Target, the LPP20 lipoprotein from Alistipes: MKKMLYWTGVLTLTILFASCSSSRKASKSTPVTPGEIEVTIPLGGPEYQSDAEYWRAVQTGTSKDMSMAKKVAMQNARQDLAATVQHEVKAVIENYGQNAAVGAKNENEALYQEMARTVINQQMNGVELVGEKLFRLEDGSYRYHVCLQMSRESLGAGLSDALSNDDRLKLEFDKAQFKKVFDEEMARFAEQK

Starting binder, a nanobody (VHH): QVQLVESGGGSVQAGGSLRLSCAASGKVGIILKAGWFRQAPGKEREGVAALRNVDGSTYYADSVKGRFTVSLDNAKNTVYLQMNSLKPEDTALYYCAATEIVRGLGGIFEGFDYWGQGTQVTVSA

Folding the sequences together gives this model.
Amino acid sequence: MKKMLYWTGVLTLTILFASCSSSRKASKSTPVTPGEIEVTIPLGGPEYQSDAEYWRAVQTGTSKDMSMAKKVAMQNARQDLAATVQHEVKAVIENYGQNAAVGAKNENEALYQEMARTVINQQMNGVELVGEKLFRLEDGSYRYHVCLQMSRESLGAGLSDALSNDDRLKLEFDKAQFKKVFDEEMARFAEQK
Amino acid sequence: QVQLVESGGGSVQAGGSLRLSCAASGKVGIILKAGWFRQAPGKEREGVAALRNVDGSTYYADSVKGRFTVSLDNAKNTVYLQMNSLKPEDTALYYCAATEIVRGLGGIFEGFDYWGQGTQVTVSA
């Protein structure tokens, strides 16, 4: 009985304590140059950055009220995420137009871009909150940090579906070529980050 | 480091009440999520009650809804579980859990960084 109680309780606590040492090389280090202090960025790890699968945006909000601080952080992160997604998708449509047989003479680029903006705005209703951290400032107010993400694959599928089904575009739209350009551009953008 | 220490467990007859406390000590920031879990002999550990600090929202396992109440005292960094109308089925080792960072898409009973050692609750018929 003593060994089983000890093994169950103490081992669990010991394992949890030892797991805290899983920090990577990117953890805190003392500055070696006088006058420099390393600043830890909240939600700064690679799981909070855009990668090959997700766009991610980290933002903050400050308020005397915790809930309002979160609301402001969420609004800022949505704006940041939308701007990044719109920028990258705009490039996809431009490159698709250059690489597709129809794209050599694409009078419909503005329509593609407008439909893309519509799909992006629709997908913003489904962005995911994947990180939260809260600080209390010296003046008693709160600074809320959030990380939002959106799936690149989900958005790509939504774009492809919308373009394939539009009566004005469906006969010219090359779904396979669009997917190829989308995937190539997403990989290029993920590497730059 | 943050340590969580439970107290308030014990033996009680069916229909009775107990209040569990979980004090967080060490270098504690703001707890964003806290909860209570339990493990009965021969069973897997299960989530019992949890709360989100930002808006005070609470979540309960179906088996304890209406009988248990979870709360957090931010000034004391202490999580409570008020257990009323206790049943023999509530007999278990009760653990508290907390985190200062919410990560990923896990459910309310996932993603806790800190765990207590547990406090025994025994409910006799």
């Amino acid at each position: 009985m003593k060994k089983m109680l000890y093994w169950t309780g103490v081992l669990t606590l010991t394992i949890l304590f030892a797991s805290c040492s899983s920090s990577r090389k990117a953890s805190k280090s003392t500055p070696v140059t006088p006058g420099e202090i390393e600043v830890t960025i909240p939600l700064g790890g690679p799981e909070y950055q855009s990668d090959a699968e997700y766009w991610r945006a980290v933002q903050t909000g400050t308020s005397k009220d915790m809930s309002m601080a979160k609301k402001v952080a969420m609004q800022n992160a949505r704006q940041d995420l939308a701007a990044t997604v719109q920028h990258e998708v705009k490039a996809v449509i431009e490159n698709y137009g250059q690489n597709a047989a129809v794209g050599a003479k694409n009078e419909n680029e503005a329509l593609y871009q407008e439909m893309a903006r519509t799909v992006i705005n629709q997908q913003m209703n489904g962005v995911e909150l994947v990180g939260e951290k809260l600080f209390r400032l010296e003046d008693g107010s709160y600074r809320y940090h959030v990380c939002l993400q959106m799936s690149r694959e989900s958005l790509g599928a939504g774009l492809s579906d919308a373009l394939s089904n539009d009566d004005r575009l469906k006969l010219e739209f090359d779904k396979a070529q669009f997917k190829k350009v989308f995937d190539e551009e997403m990989a290029r953008f993920a590497e730059q980050k | 480091q943050v340590q969580l220490v439970e107290s308030g467990g014990g033996s009680v007859q069916a229909g009775g009440s107990l209040r569990l406390s979980c004090a967080a000590s060490g270098k504690v920031g703001i707890i964003l999520k806290a909860g209570w879990f339990r493990q009965a002999p021969g069973k897997e550990r299960e989530g019992v009650a949890a709360l989100r600090n930002v808006d005070g929202s609470t979540y309960y396992a179906d088996s304890v809804k209406g009988r248990f109440t979870v709360s957090l005292d931010n000034a004391k960094n202490t999580v409570y579980l008020q257990m009323n109308s206790l049943k023999p089925e509530d007999t278990a080792l009760y653990y508290c859990a907390a985190t200062e960072i919410v990560r990923g898409l896990g459910g309310i009973f996932e993603g806790f960084d800190y765990w207590g050692q547990g406090t025994q609750v025994t409910v006799s018929a």

Residues are numbered sequentially along each chain, not by an antibody scheme. All structures and outcomes described here are computed predictions, and none comes from an experiment.

The site centres on the target's strand residues L129 to R136, together with Y142 and Y144, helix residues M66 and S67, and loop residues L43 and Y48. In the starting binder, I30 and L32 of CDR1 lie along target E132 to R136, while V54 of CDR2 meets the helix. CDR3 forms backbone hydrogen bonds from V102 to target E132 and from G104 to target V130. Each variant is compared with the baseline, the best design up to that point.

## Variant 1

I30D+I101L+R103Y gives much lower predicted affinity than the starting design, and no reliable pose emerges. Binder I30 originally rests against target L134, F135, R136 and Y142, while I101 contacts K133 and R103 grazes Y48 and V130. A charged aspartate may suit the largely hydrophobic patch around I30 poorly, but the three swaps cannot be separated.

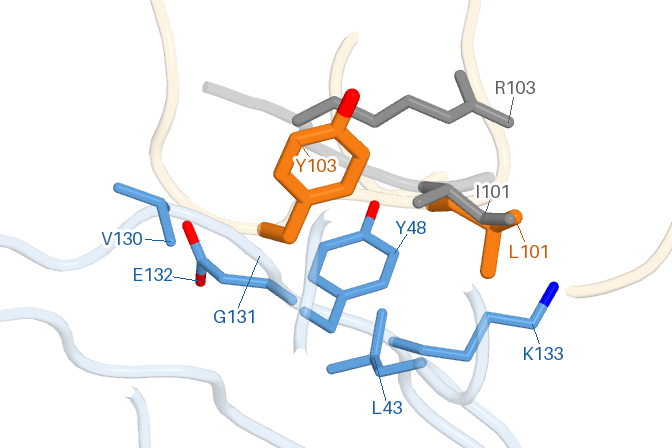
R103Y and I101L overlaid on the earlier pose near target L43, Y48, V130 and K133, with old side chains gray, new ones orange and target residues blue. Dashes in these pictures mark polar contacts in a single prediction; the description keeps to bonds found in a majority of the models.

## Variant 2

R52N alone is predicted to weaken binding greatly. Binder R52, in CDR2, has no stable target contact, so contacts do not explain why the complex becomes uncertain. The arginine may instead support the nanobody's own loops.

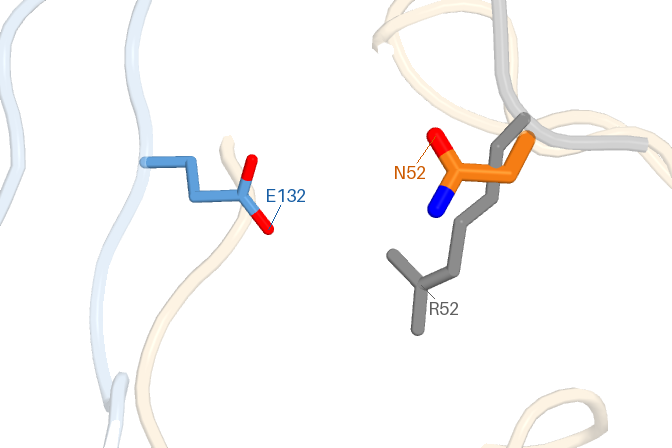
R52N overlaid on the earlier pose, with target E132.

## Variant 3

With R52I+E100K+R103L, predicted affinity is far lower, and the binder has no dependable placement. It again loses R52, and CDR3 residue E100, which lightly touches target E132 and K133, reverses its charge. Repulsion between the new lysine and K133 is one possible contributor.

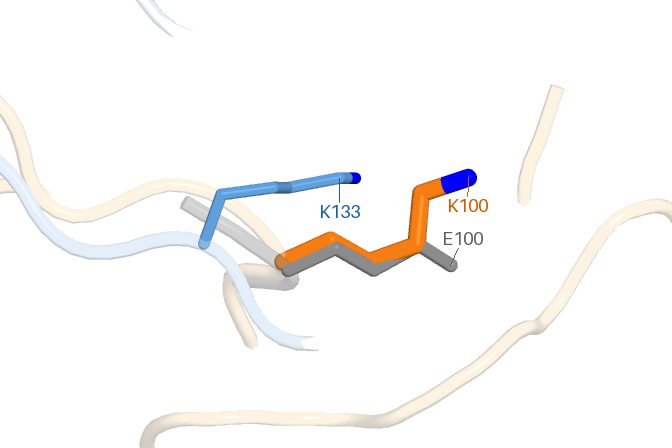
E100K overlaid on the earlier pose, beside target K133.

## Variant 4

G104E sharply lowers predicted affinity. The glycine's backbone hydrogen-bonds to target V130, whereas the glutamate variant cannot be placed with confidence. Glycine takes little room and permits unusual backbone angles, either of which may help CDR3 approach the strand.

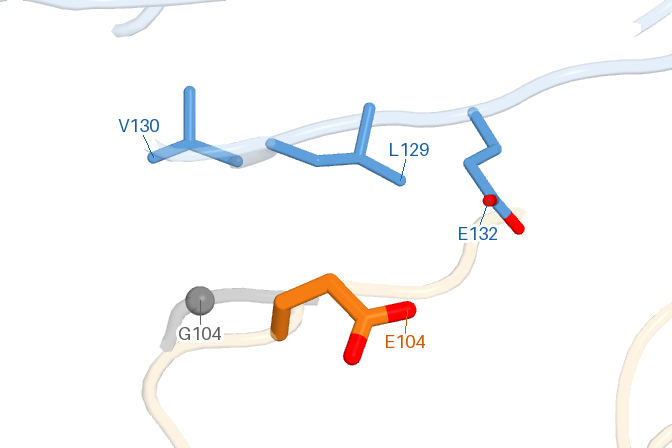
G104E with target L129, V130 and E132.

## Variant 5

I30T+E100M+L105Y is predicted to bind much more weakly, with no trustworthy pose. Threonine brings a polar group to the patch around target L134 and F135, and methionine removes a negative charge near K133. A bulkier tyrosine replaces the leucine lying against target E128 and V130. Any of these could contribute.

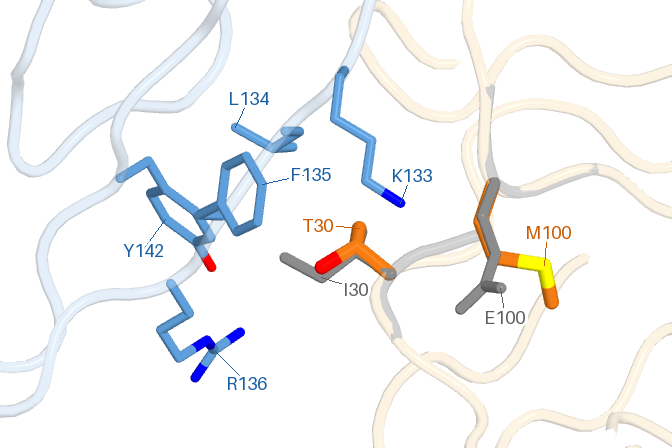
I30T and E100M overlaid on the earlier pose, with target K133 to R136 and Y142.

## Variant 6

V102L is predicted to strengthen binding and becomes the baseline. Like valine, the leucine sits against target E132 and hydrogen-bonds to it through the backbone. Its longer side chain, branching farther from the backbone, may fit there better, although no new contact accounts for the gain. Elsewhere, binder V54 loses its hydrogen bond to target S67 and its contact with K70.

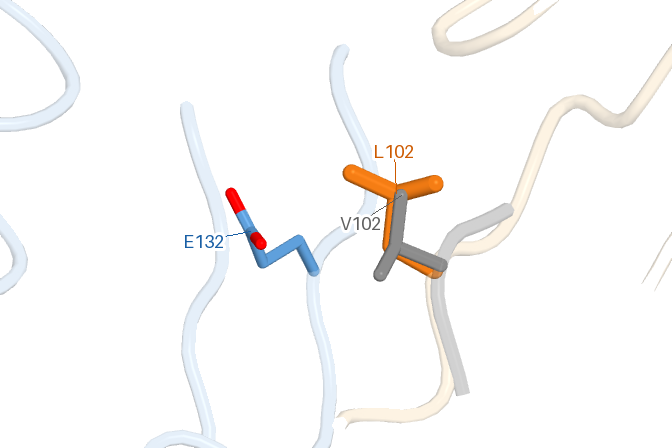
V102L against target E132.

## Variant 7

Predicted affinity falls far below the new baseline with R103L. Binder R103 only brushes target Y48 and V130, yet leucine leaves the pose unresolved. Such light contacts explain little, but this apparently exposed position may prefer a charged side chain to a hydrophobic one.

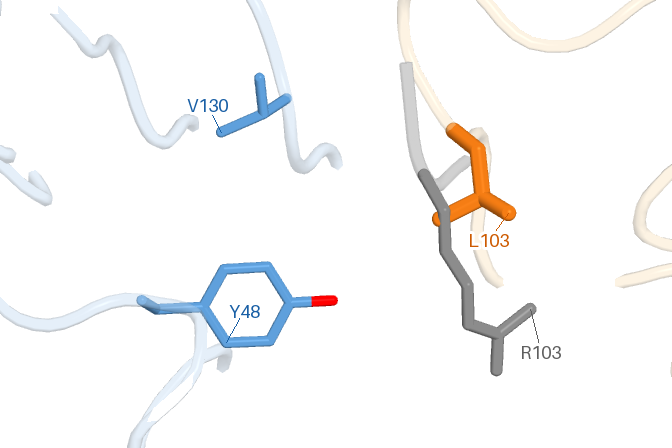
R103L overlaid on the earlier pose, near target Y48 and V130.

## Variant 8

L32T+N53Y+R103L greatly weakens predicted binding and yields no reliable complex. Binder L32 lies against target E132, K133 and L134, a surface that the smaller threonine may cover less well, while N53 has no consistent contact. Because R103L causes a large loss alone, the effects of the other two swaps remain unknown.

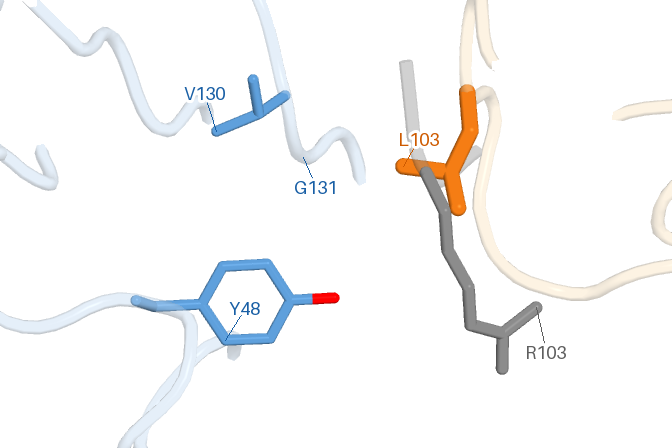
R103L overlaid on the earlier pose, with target Y48, V130 and G131.

## Variant 9

For L32Y+N53I+L102H, predicted affinity is much lower and the binding geometry is uncertain. Both binder leucines that contact target E132 give way to rigid, more polar rings. These may fit poorly against the strand, though an effect of N53I cannot be excluded.

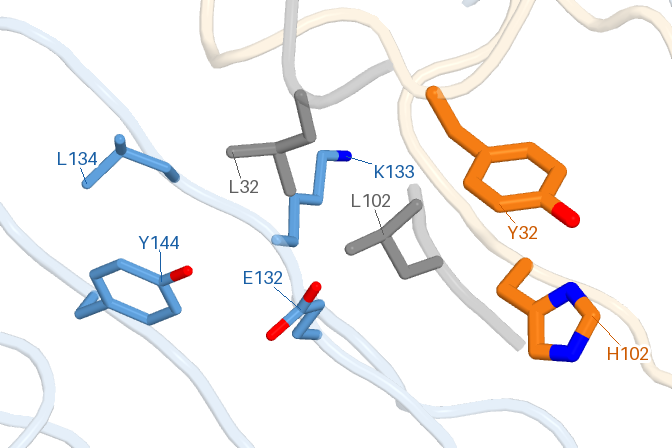
L102H and L32Y with target E132, K133, L134 and Y144.

## Variant 10

R103K lowers predicted affinity, though less severely than R103L. Lysine keeps both the positive charge and the glancing contacts with target Y48 and V130, so the contacts leave the loss unexplained. The comparison with leucine suggests that charge supplies part of what arginine offers here.

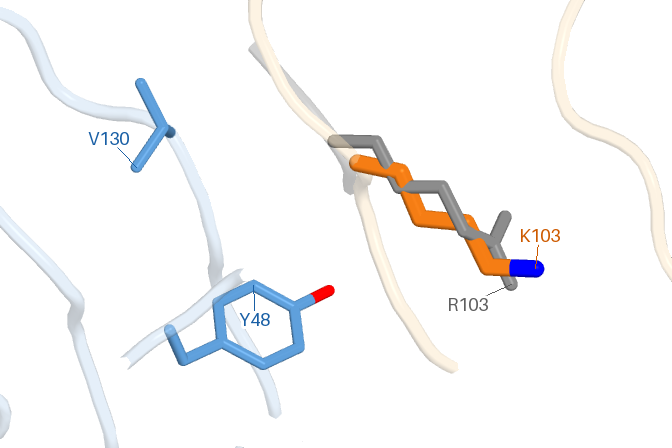
R103K near target Y48 and V130.

## Variant 11

I30V leaves predicted affinity about the same and is not carried forward. Valine, one carbon smaller, still rests on target L134 but loses close contact with F135, R136 and Y142. Retaining a branched hydrophobic group against L134 may be enough in this baseline.

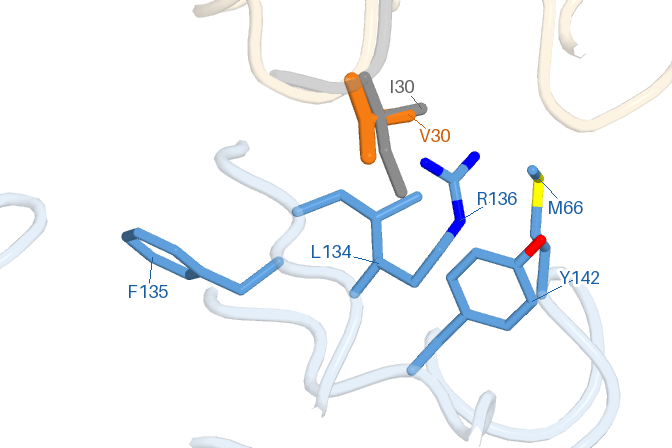
I30V with target M66, L134, F135, R136 and Y142.

## Variant 12

V54I+R103L+G104F is predicted to weaken binding severely, and no pose is well supported. In the baseline, binder V54 contacts target M66 and Y144, and G104 now only skims L129 and V130. Larger side chains could crowd either spot, but R103L alone could account for the result.

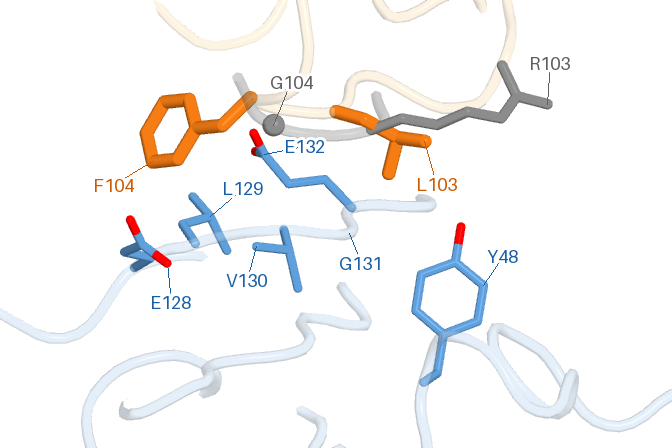
R103L and G104F overlaid on the earlier pose, with target Y48 and E128 to E132.

## Variant 13

N53Y+I101F+L105M has far lower predicted affinity, with no credible placement on the target. Of the three original binder residues, only I101 makes a firm contact, with target K133, while L105 by now just reaches E128. A phenyl ring may be too bulky at position 101, but that swap is not isolated.

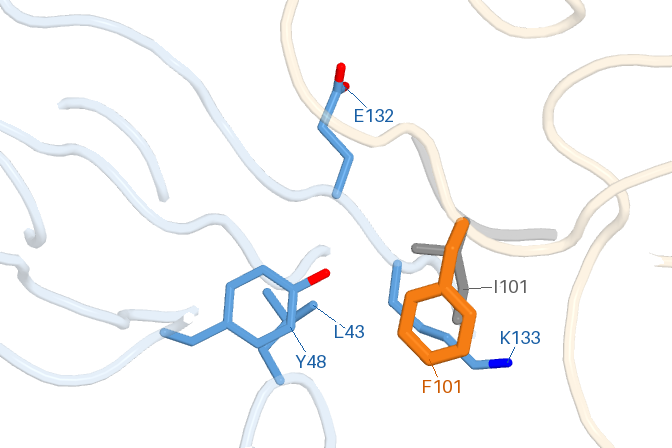
I101F among target L43, Y48, E132 and K133.

## Variant 14

G29D+R103K+L105G raises predicted affinity, and all three swaps join V102L in the baseline. Where binder G29 has no lasting contact, D29 lies against target K133 and F135 and forms a salt bridge with K133. The pose shifts, and binder E100 also pairs with K133 as I101 loses its close contact with that lysine. Binder K103 still grazes target Y48 and V130, and G105 makes no stable contact.

Placing two acidic groups around the target lysine is a plausible source of the gain, particularly as R103K alone is unfavorable. However, glycine at 105 may also help CDR3 rearrange, so no single swap can be credited.

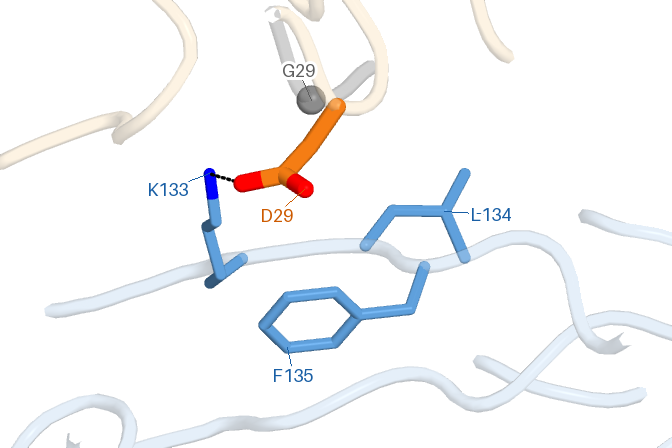
G29D with target K133, L134 and F135, with the old binder overlaid on the new pose.

## Variant 15

Predicted affinity is essentially unchanged by G111R, and the baseline keeps its glycine. Neither residue at this CDR3 position engages the target consistently, which may explain the tolerance. The pose shifts and binder I30 loses contact with target F135, at no evident cost.

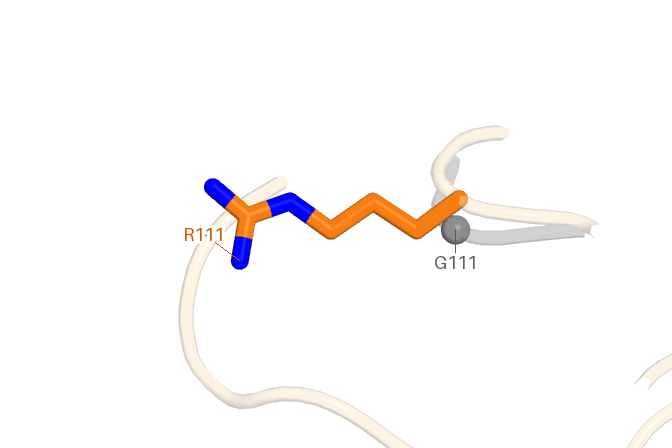
G111R, with the old binder overlaid on the new pose and no target residue close enough to draw.

## Variant 16

I101V+L102V+K103R makes predicted binding much weaker. The pose shifts, but the swapped residues keep their contacts. Binder residue 101 brushes target L43, Y48, E132 and K133, residue 102 retains its backbone bond to E132, and residue 103 skims Y48 and V130. Undoing the favorable V102L may contribute, as may shortening I101, but the contacts do not settle the cause.

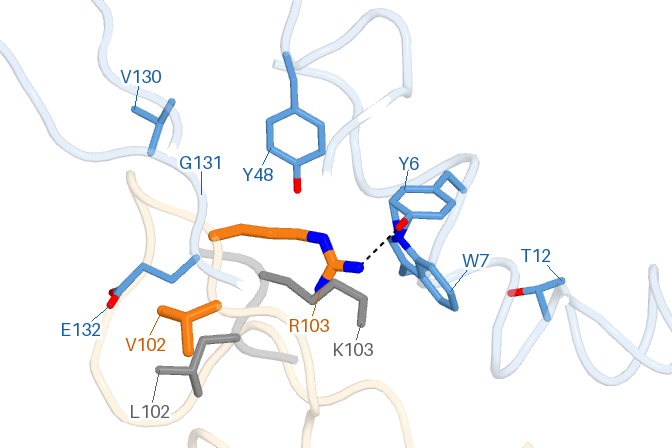
L102V and K103R with target residues including Y48, V130, G131 and E132.

## Variant 17

A large drop in predicted affinity follows I101R, and the binder cannot be positioned reliably. Binder I101 sits loosely among target L43, Y48, E132 and K133. Arginine may be too long for this space, or its positive charge may disturb the salt bridges to K133.

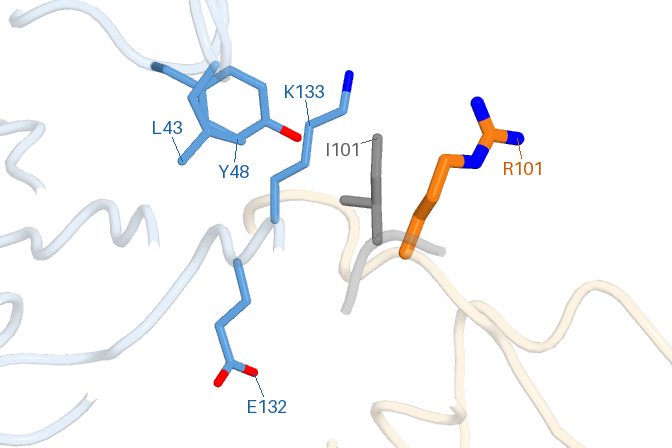
I101R among target L43, Y48, E132 and K133.

## Variant 18

I30V, now made on the baseline from variant 14, is predicted to strengthen binding and is kept. Valine gives up target Y142 but this time retains F135 and R136 as well as L134. In CDR2, N53 gains contact with target M66, and V54 with S67. The smaller side chain may let the shifted binder settle closer to the helix. The contrast with variant 11 suggests that the value of this swap depends on the surrounding residues and pose.

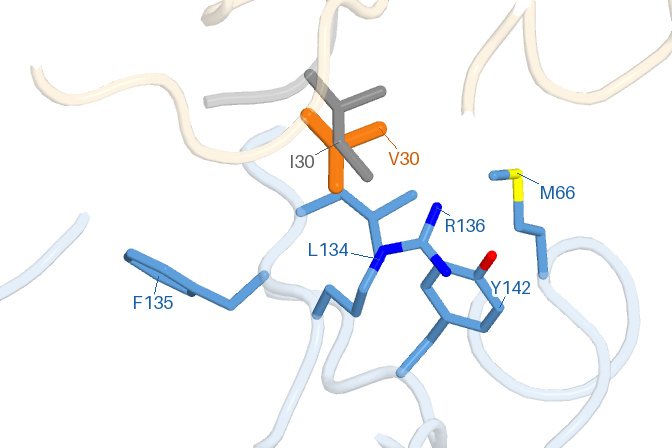
I30V beside target M66, L134, F135, R136 and Y142.

## Final design

The best design carries G29D+I30V+V102L+R103K+L105G. Its predicted affinity is far higher than that of the starting nanobody, and its interface is modelled with confidence.

Final sequence: QVQLVESGGGSVQAGGSLRLSCAASGKVDVILKAGWFRQAPGKEREGVAALRNVDGSTYYADSVKGRFTVSLDNAKNTVYLQMNSLKPEDTALYYCAATEILKGGGGIFEGFDYWGQGTQVTVSA

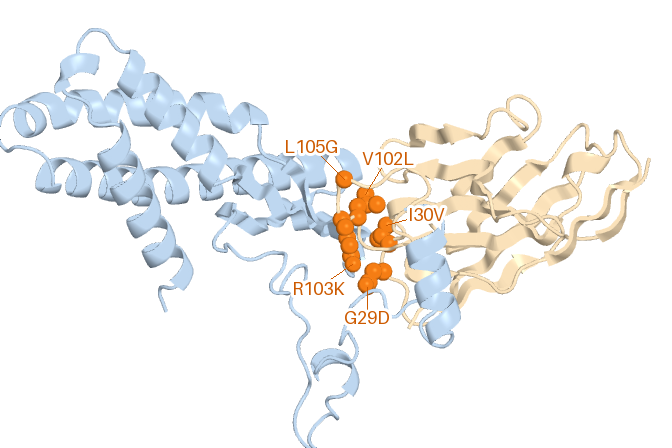
The whole final complex, with the target pale blue, the binder pale orange and side chains that differ from the start as orange spheres.

## What the predictions favor

The predictions favor a binder that follows the target strand from E132 to R136 and offers acidic side chains, here D29 and E100, to target K133. Aliphatic residues carry much of the remaining interface. Binder V30 covers target L134 to R136, L32 lies along E132 to L134, and L102 combines side-chain contact with a backbone hydrogen bond to E132. In CDR2, polar N53 meets target M66, and the small hydrophobic V54 meets M66, S67 and Y144.

Binder residues with little contact also matter, and the predictions favor keeping R52, I101, G104 and a positive charge at 103. The single swaps to avoid are R52N, I101R, R103L and G104E. Polar residues at 30 or 32 and rings at 32, 101 or 102 also accompany much lower predicted affinity, but they appear only in combinations, so the case against them is less certain.